The starting design, a nanobody against a TIGR02444 family protein from Legionella, had no position on its target that could be modelled with confidence. All structures and binding effects here were inferred by computation, not observed.

Target: MINELTNPFWDYSLTLYAHEEVRQLCLDLQDSYNANVNIVLWCCWYAAEKGLVSQELLQQILMHNTPWHQHVTCQLRHARQWLKKNQSNELVEPYGQQILQLEITSEAFQQKQLYELSLAQKKTNHNHNKVEAARVNLECYFATLATKVSKHHWHLTTTILLSKME

Starting nanobody: QVQLVESGGALVQPGGSLRLSCAASGFTISSATVRWYRQAPGKEREWVAGMNNPGNIISYEDSVKGRFTISRDDARNTVYLQMNSLKPEDTAVYYCNVYYRGEYWGQGTQVTVSS

Structure prediction before any mutation:
């Protein structure tokens, strides 16, 4: 099943997520701002492949992706985390691992959707620095979050995530 | 064309309650991220509460958690901030902030908590 969902954006995401500091930054953004890590990584990938995210595309992304993220991915994550905290024993641990695999597959569905929406878009500008384009794309996404991203987390995003895009 | 008009600011006693309103025009509030900020005299504007697009995530600054409630009335195209158990340190100009294809601010409404 996961092999049927893989795509260039998924492969890109695995490359970035191989860095522990990127994983930790993404967890911090998720925990502090309820950021969707798939959209964070997509902002970077889209910058490299297409350029700047339009406001119209961002609105489409939020409308179509949020229900799946909220009702599937986040619920699986919540269940797995509750089991890890409250029911960690030899009988339950394999069940938690099965939920983790479903959670990962649910993120792959999100990334496939983001990838497919991106295919419909024209490249905006080949002359832009891809790191600067990613910064602008992230500014647009972070502006949609309920909590404003702090200067501290912007500094970490720049030094940890954007620095890996060379 | 996007306009935000805050109202409901007043002078209240400590422990009192107040509801602020932010009436939006030029866009549909349910398609936007909405936030409340406040600015006390001589201080920087600080984030107070927020509701994301599409409205399933609500967050509060620690000092107001449990006392303030952000809400949205899509039929009236209006965002509210219900403020309970008000304290003197809540005295500030309160601003509605919206992200909808760009960031927009209202002009603010004064809340004064004084005995």
């Amino acid at each position: 099943m996961i092999n049927e969902l893989t795509n260039p954006f998924w492969d890109y995401s695995l490359t970035l997520y191989a860095h522990e500091e990127v994983r930790q930054l993404c967890l911090d953004l998720q925990d502090s701002y309820n950021a969707n890590v798939n959209i964070v990584l997509w902002c970077c990938w889209y910058a490299a492949e297409k350029g700047l995210v339009s406001q119209e595309l961002l609105q489409q992304i939020l409308m179509h992706n949020t229900p799946w993220h909220q009702h599937v991915t986040c619920q699986l994550r919540h269940a797995r985390q509750w089991l890890k905290k409250n029911q960690s024993n030899e009988l339950v641990e394999p069940y938690g691992q099965q939920i983790l695999q479903l959670e990962i597959t649910s993120e792959a569905f999100q990334q496939k959707q983001l990838y497919e929406l991106s295919l419909a878009q024209k490249k905006t500008n080949h002359n832009h620095n891809k790191v600067e384009a990613a910064r602008v794309n992230l500014e647009c996404y972070f502006a949609t979050l309920a909590t404003k991203v702090s200067k501290h987390h912007w500094h970490l995003t720049t030094t940890i995530l954007l620095s890996k895009m060379e | 064309q996007v306009q935000l008009v805050e109202s409901g600011g007043a002078l209240v006693q400590p422990g009192g309650s107040l509801r602020l309103s932010c009436a939006a025009s030029g866009f549909t509030i349910s398609s936007a991220t909405v936030r409340w900020y406040r600015q006390a005299p001589g201080k920087e504007r600080e984030w107070v509460a927020g509701m994301n697009n599409p409205g399933n995530i609500i967050s509060y600054e620690d000092s107001v958690k449990g006392r303030f409630t952000i809400s949205r009335d899509d039929a009236r195209n209006t965002v509210y901030l219900q403020m309970n158990s008000l304290k003197p340190e809540d005295t500030a100009v309160y601003y509605c902030n919206v992200y909808y294809r760009g960031e927009y601010w209202g002009q603010g409404t004064q809340v004064t908590v004084s005995s």

Residues are numbered sequentially along each chain, not by an antibody scheme. Each trial was built on the best design so far, the reference.

Trial 1 changed Tyr99 to Asn in CDR3, where the tyrosine had no assignable contacts. The variant was predicted to be the stronger binder and became the reference. Asn99 only grazed the target's Ala143, so I suspect the gain came from removing a bulky ring.

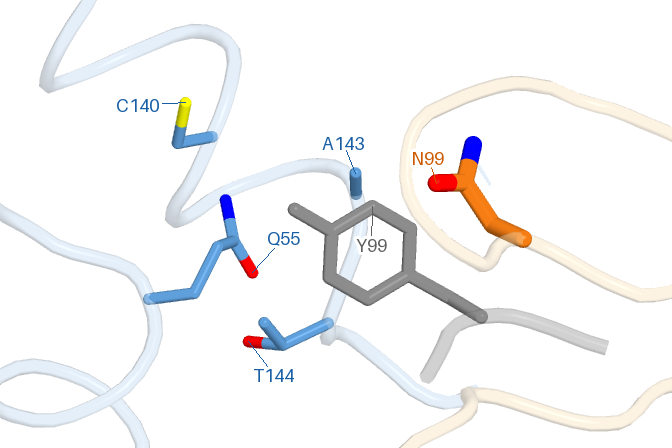
Tyr99 to Asn, with the old side chain gray, the new one orange, and target residues including Ala143 and Thr144 blue. Here and below, any dashes link polar atoms that lie close in one sampled model; the text follows the consensus of the predictions, so the two can differ.

Trial 2 changed Gly55 to Gln in CDR2, where the glycine had made no consistent contact. In the model, this left the binder far better at binding, and the substitution was kept. The glutamine hydrogen-bonded to the target's Thr144 and, through its backbone, to Gln70. Contacts shifted elsewhere too: the binder's Arg35 and Asn52 gained bonds to the target backbone at Phe142 and Thr144, respectively, while its Asn53 let go of Gln59. A long polar side chain probably helped settle the whole pose.

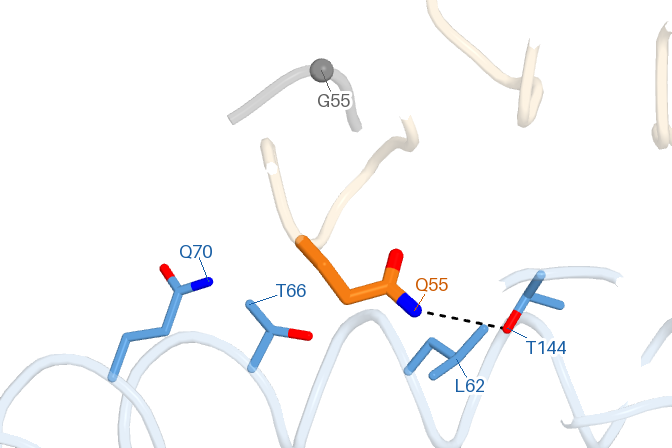
Gly55 to Gln, with target Leu62, Thr66, Gln70 and Thr144.

Trial 3 combined Thr33 to Val, Gln55 to Tyr and Asn99 to Tyr. In the reference, Thr33 of CDR1 and Asn99 lay against the target's Thr144 and Ala143, respectively, each bonding to its partner's backbone, and Gln55 held the bonds just described. My guess was that the combination greatly weakened binding. No reliable pose remained. Every substitution removed a hydrogen-bonding group, but I could not divide the blame.

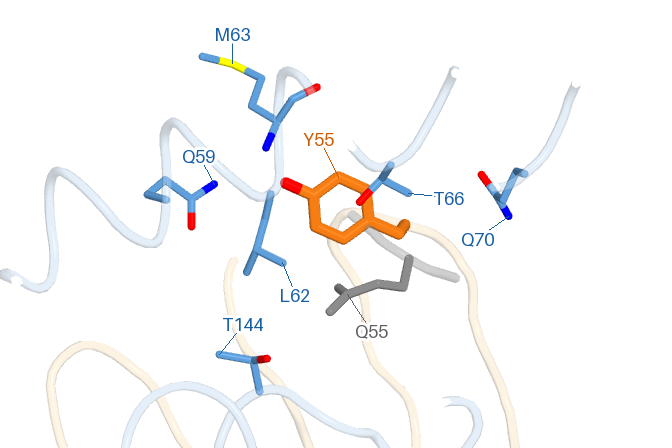
Gln55 to Tyr, with target Leu62, Thr66, Gln70 and Thr144.

Trial 4 made Arg35 to Glu, Gly50 to Pro and Arg101 to Asp. Arg35, in CDR1, had bonded to the target backbone at Phe142, Ala143, Leu145 and Ala146, despite the like charge of Lys148 nearby. Gly50 of CDR2 had brushed the target's Ala146, and Arg101 of CDR3 its Gln55 and Glu56. This variant was expected to bind far less tightly, and its placement was uncertain. Glutamate cannot donate bonds to backbone carbonyls as arginine does, though the other substitutions may also have hurt.

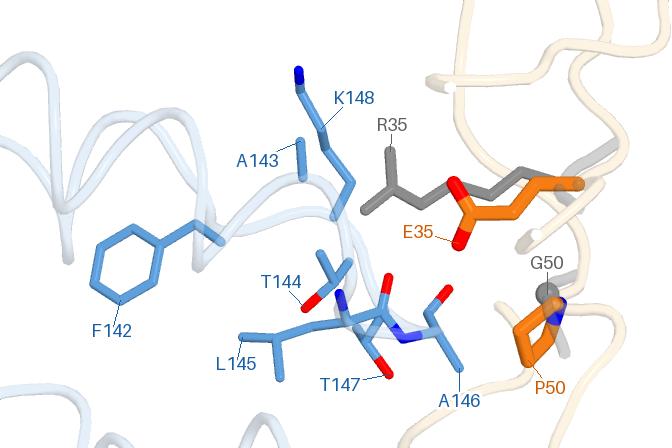
Arg35 to Glu and Gly50 to Pro, with target Phe142 through Lys148.

Trial 5 made Pro54 to Leu, Gln55 to Thr and Arg101 to His. Pro54, in CDR2, had rested on the target's helical Leu62 and Met63, beside the glutamine that bonded to Gln70 and Thr144; Arg101 had made only glancing contact. The variant was predicted to be the weaker binder. Leu54 added contact with the target's Gln59, Thr55 met its Thr66, and His101 met its Gln55. But the glutamine's bonds were gone, and the binder's Ile57 left the target's Asn34 and Ala146, losses that perhaps outweighed the new packing.

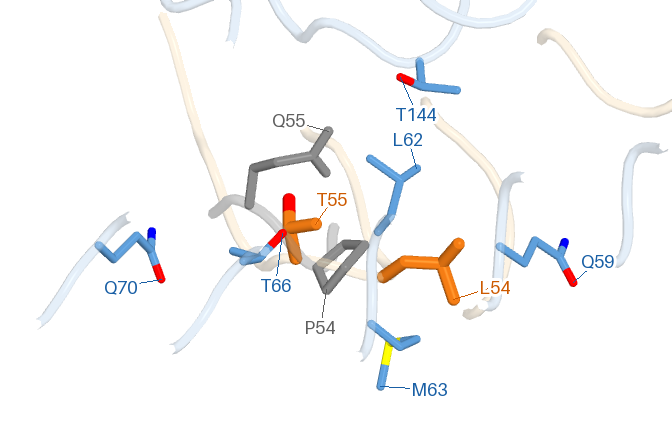
Pro54 to Leu and Gln55 to Thr, with target Gln59, Leu62, Met63 and Thr66.

Trial 6 changed Asn52 to Asp in CDR2. The asparagine had bonded to the backbone of the target's Thr144 and lain against Leu145 and Ala146. The model made this a poorer binder. Asp52 kept the packing but lost the bond, and neighboring contacts rearranged. With the shape nearly unchanged, the likely trouble was a charged acceptor replacing the amide's donor.

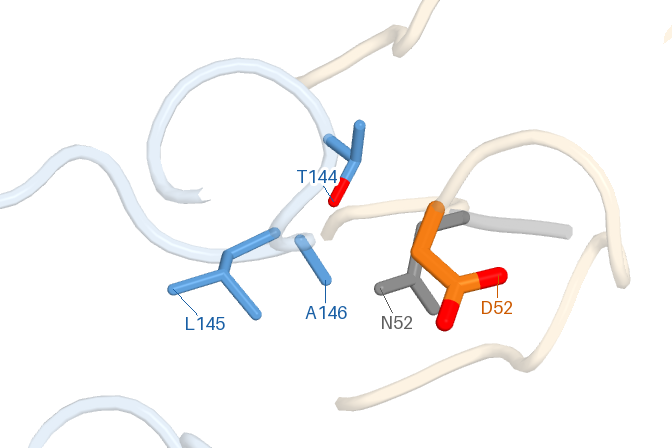
Asn52 to Asp, with target Thr144, Leu145 and Ala146.

Trial 7 changed Asn99 to His, replacing the amide that touched and bonded to the target's Ala143. I expected from the model that this weakened binding. Histidine still touched Ala143 but made no bond; its ring may have been too large for the spot.

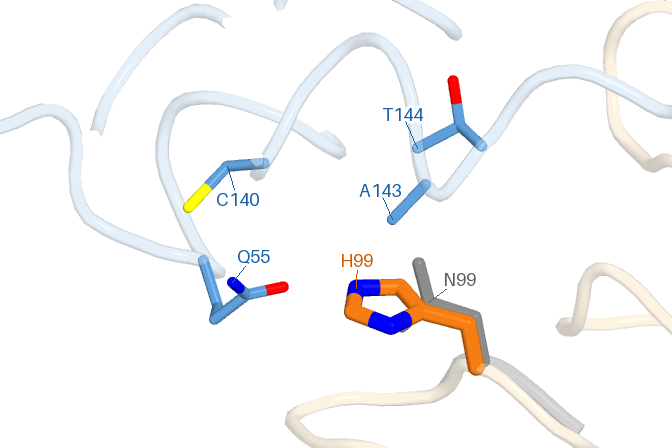
Asn99 to His, with target Cys140, Ala143 and Thr144.

Trial 8 combined Thr33 to Leu, Ile57 to Gly and Arg101 to Asn. Thr33 had bonded to the target's Thr144, Ile57 of CDR2 had covered its Asn34 and Ala146, and Arg101 had skimmed its Gln55 and Glu56. Binding was expected to be much less tight. The variant found no dependable pose, plausibly through losing both a hydroxyl and a hydrophobic contact.

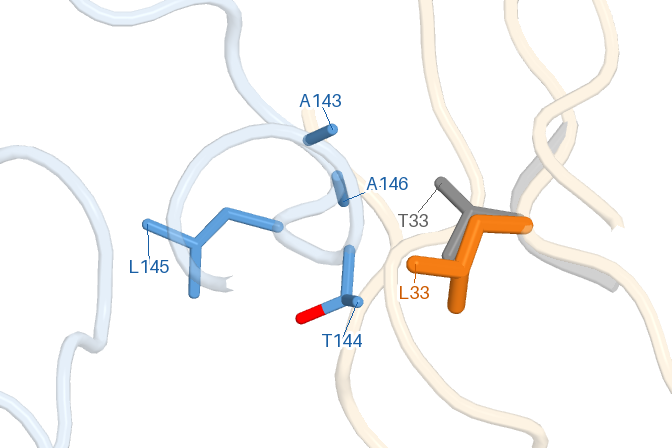
Thr33 to Leu, with target Ala143 through Ala146.

Trial 9 changed Ser31 to Lys in CDR1, where the serine had just reached the target's Gln59. The variant was predicted to be about as strong as the reference, which stayed. Lysine made similarly faint contact, as suits a position at the rim. The binder's Asn99 lost its bond to Ala143, suggesting that this bond was not essential.

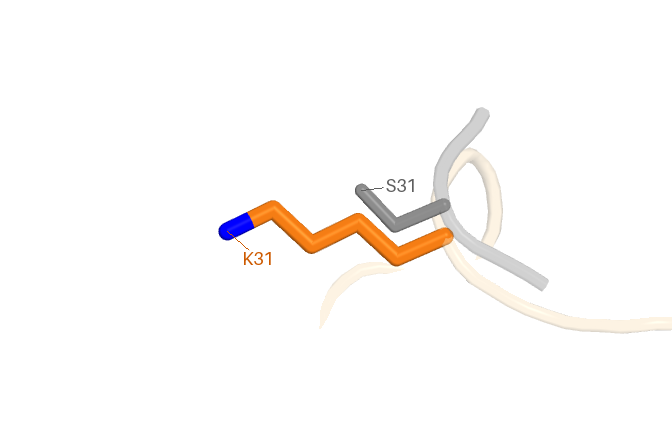
Ser31 to Lys, with no target residue near enough to draw.

Trial 10 made Gly50 to Val, Gln55 to His and Ile57 to Leu, all in CDR2. The old residues had, respectively, brushed the target's Ala146, bonded to Gln70 and Thr144, and covered Asn34 and Ala146. In the model, the binder became far worse at binding and could not be placed reliably. Crowding near Ala146 or loss of the glutamine could each have been responsible.

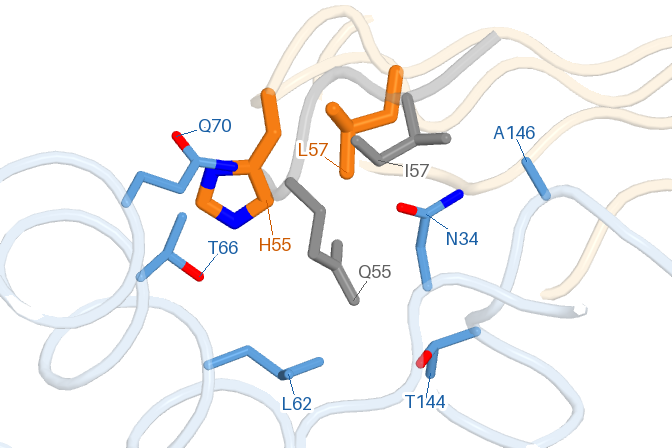
Gln55 to His and Ile57 to Leu, with target Asn34, Gln70, Thr144 and Ala146.

Trial 11 changed Asn99 to Met, again at the contact with the target's Ala143. My reading of the prediction was weaker binding. Methionine touched Ala143 without bonding, and a new contact between the binder's Tyr37 and the target's Lys148 did not compensate. With tyrosine and histidine also faring worse than asparagine, the site seemed to prefer something small and polar.

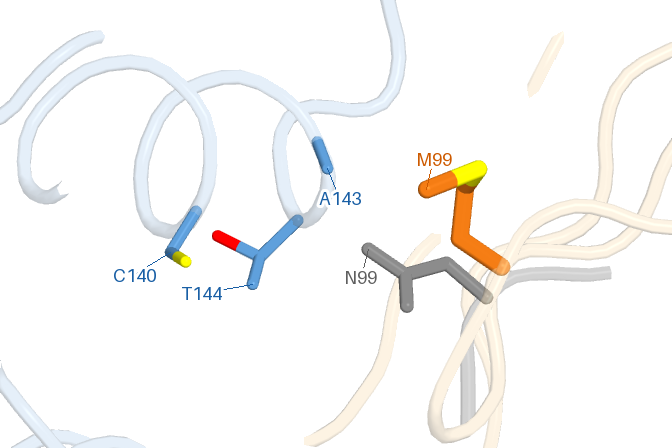
Asn99 to Met, with target Cys140, Ala143 and Thr144.

Trial 12 made Gln55 to Phe, Asn99 to Tyr and Arg101 to Tyr. The first two positions had bonded to the target's Gln70, Thr144 and Ala143, while the third had hardly met the target. The variant was expected to bind far less tightly, and no pose was convincing. Undoing both earlier gains could account for that, so little could be learned about Tyr101.

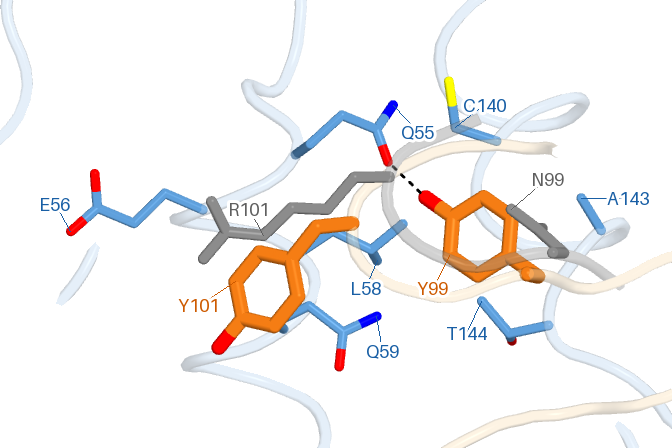
Asn99 to Tyr and Arg101 to Tyr, with target Gln55, Glu56, Gln59, Ala143 and Thr144.

Trial 13 changed only Thr33 to Asn, replacing the residue that nestled against the target's Thr144 and bonded to its backbone. This was predicted to be much the weaker binder, with no settled pose. Polarity alone was apparently insufficient; threonine's compact shape and hydroxyl position probably mattered.

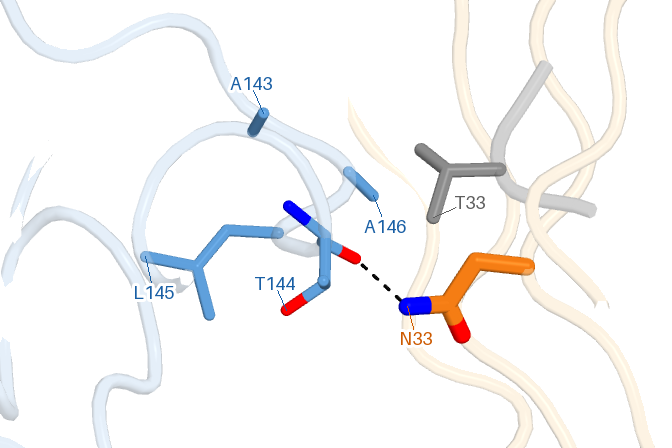
Thr33 to Asn, with target Ala143 through Ala146.

Trial 14 changed Arg35 to Tyr, replacing the side chain that gripped the target backbone where a helix ran into a loop, from Phe142 to Ala146. The modelled binder was far worse for it. Tyrosine still bonded to the target's Ala143 and Leu145 and lay on Ala146, but the binder's Trp47 and Asn99 lost their bonds. A lone hydroxyl on a rigid ring presumably could not match the guanidinium's spread of donors.

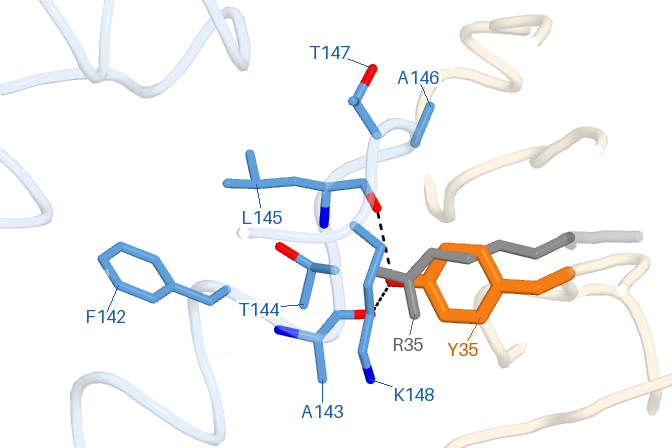
Arg35 to Tyr, with target Phe142 through Lys148.

Trial 15 tested Thr33 to Leu alone, at the same contact with the target's Thr144. My guess was that it sharply weakened binding. The model could not place the variant securely, so this substitution would have sufficed to explain trial 8. Like asparagine, leucine is larger and lacks the hydroxyl, which again suggested a close fit for threonine.

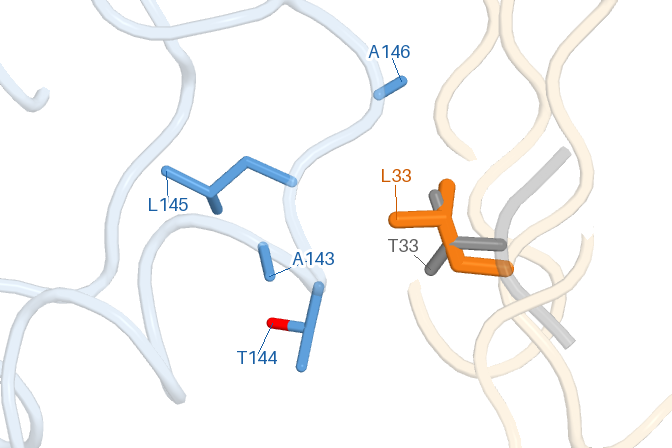
Thr33 to Leu, with target Ala143 through Ala146.

Trial 16 combined Pro54 to Ile, Ser59 to Ala and Arg101 to Tyr. Pro54 had sat on the target's Leu62 and Met63, Ser59 of CDR2 had bonded to its Thr147, and Arg101 had grazed its Gln55 and Glu56. The variant was expected to bind more tightly and became the reference. Ile54 extended its packing to the target's Thr66, Tyr101 lay across its Gln55, Glu56 and Gln59, and Ala59 kept only light contact. The binder's Ser31 gained a bond to Gln59, while its Gln55 lost the one to Thr144. Fuller coverage of the helical surface probably helped, though no single substitution could be credited.

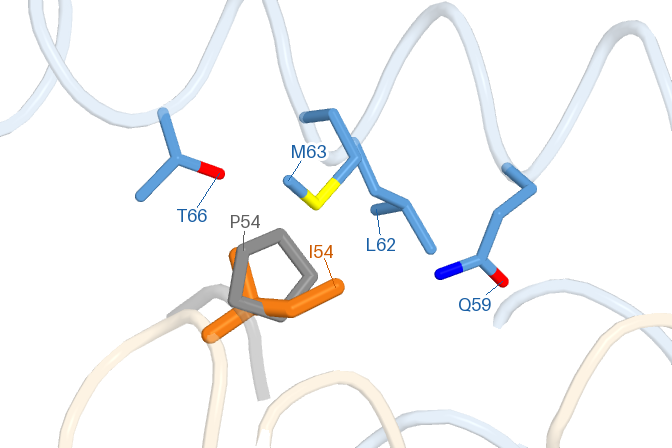
Pro54 to Ile, with target Gln59, Leu62, Met63 and Thr66.

Trial 17 changed Ile58 to Thr in CDR2, where the isoleucine had no persistent target contact. The variant was predicted to be a far weaker binder. Thr58 brushed the target's Ala146, while the binder's Ser31 lost its bond to Gln59 and Tyr37 left Lys148. These shifts did not readily explain so large a drop; perhaps Ile58 supported the shape of CDR2.

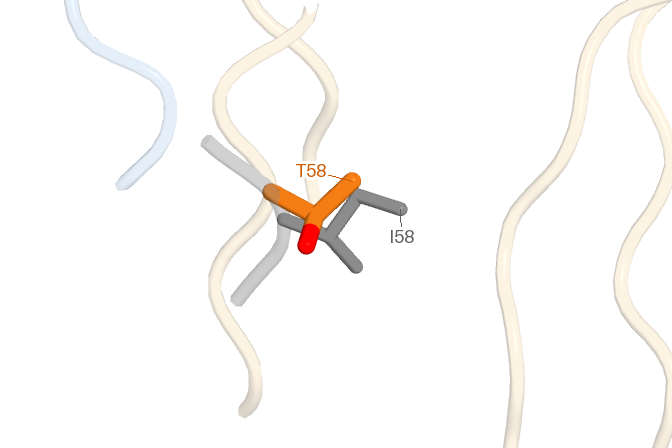
Ile58 to Thr, with no target residue close enough to show.

Trial 18 changed Tyr101 to Phe, altering the ring that lay across the target's Gln55, Glu56 and Gln59. In the model, this left the binder worse at binding. Phe101 no longer reached Gln59, and the binder's Tyr37 lost contact with Lys148. The hydroxyl probably added reach and suited this polar surface.

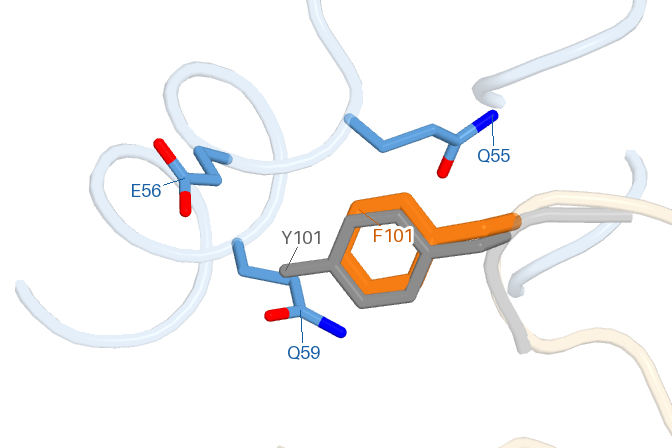
Tyr101 to Phe, with target Gln55, Glu56 and Gln59.

The best design was that of trial 16, carrying Pro54 to Ile, Gly55 to Gln, Ser59 to Ala, Tyr99 to Asn and Arg101 to Tyr. It had a confidently modelled interface and was predicted to bind far better than the start.

Final nanobody: QVQLVESGGALVQPGGSLRLSCAASGFTISSATVRWYRQAPGKEREWVAGMNNIQNIIAYEDSVKGRFTISRDDARNTVYLQMNSLKPEDTAVYYCNVNYYGEYWGQGTQVTVSS

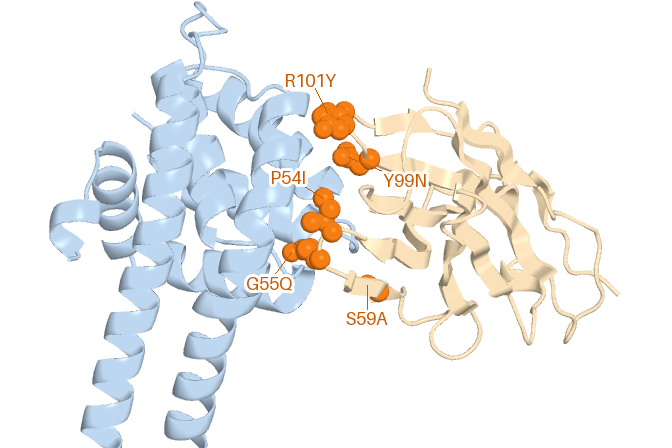
The final complex, with the target pale blue, the binder pale orange, and side chains differing from the start as orange spheres.

Above all, the predictions favored hydrogen-bond donors aimed at the target backbone from Phe142 to Thr147. The binder supplied them with a compact threonine at 33, an arginine at 35 and a neutral amide at 52, with a small asparagine at 99 fitting alongside. In its framework, Trp47 bonded to the target's Ala146, Tyr37 lay against Lys148, and Glu44 formed a salt bridge with Lys151, though these were never varied.

On the neighboring helical surface, the favored design put a hydrophobic residue at binder position 54 over the target's Leu62 and Met63, a glutamine at 55 reaching its Asn34 and Gln70, and a tyrosine at 101 across its Gln55, Glu56 and Gln59. Binder position 31 tolerated lysine. The predictions argued against larger residues at 33 or 99, an acid at 52, replacing Arg35, removing the hydroxyl at 101, and treating Ile58 as dispensable because it did not touch the target.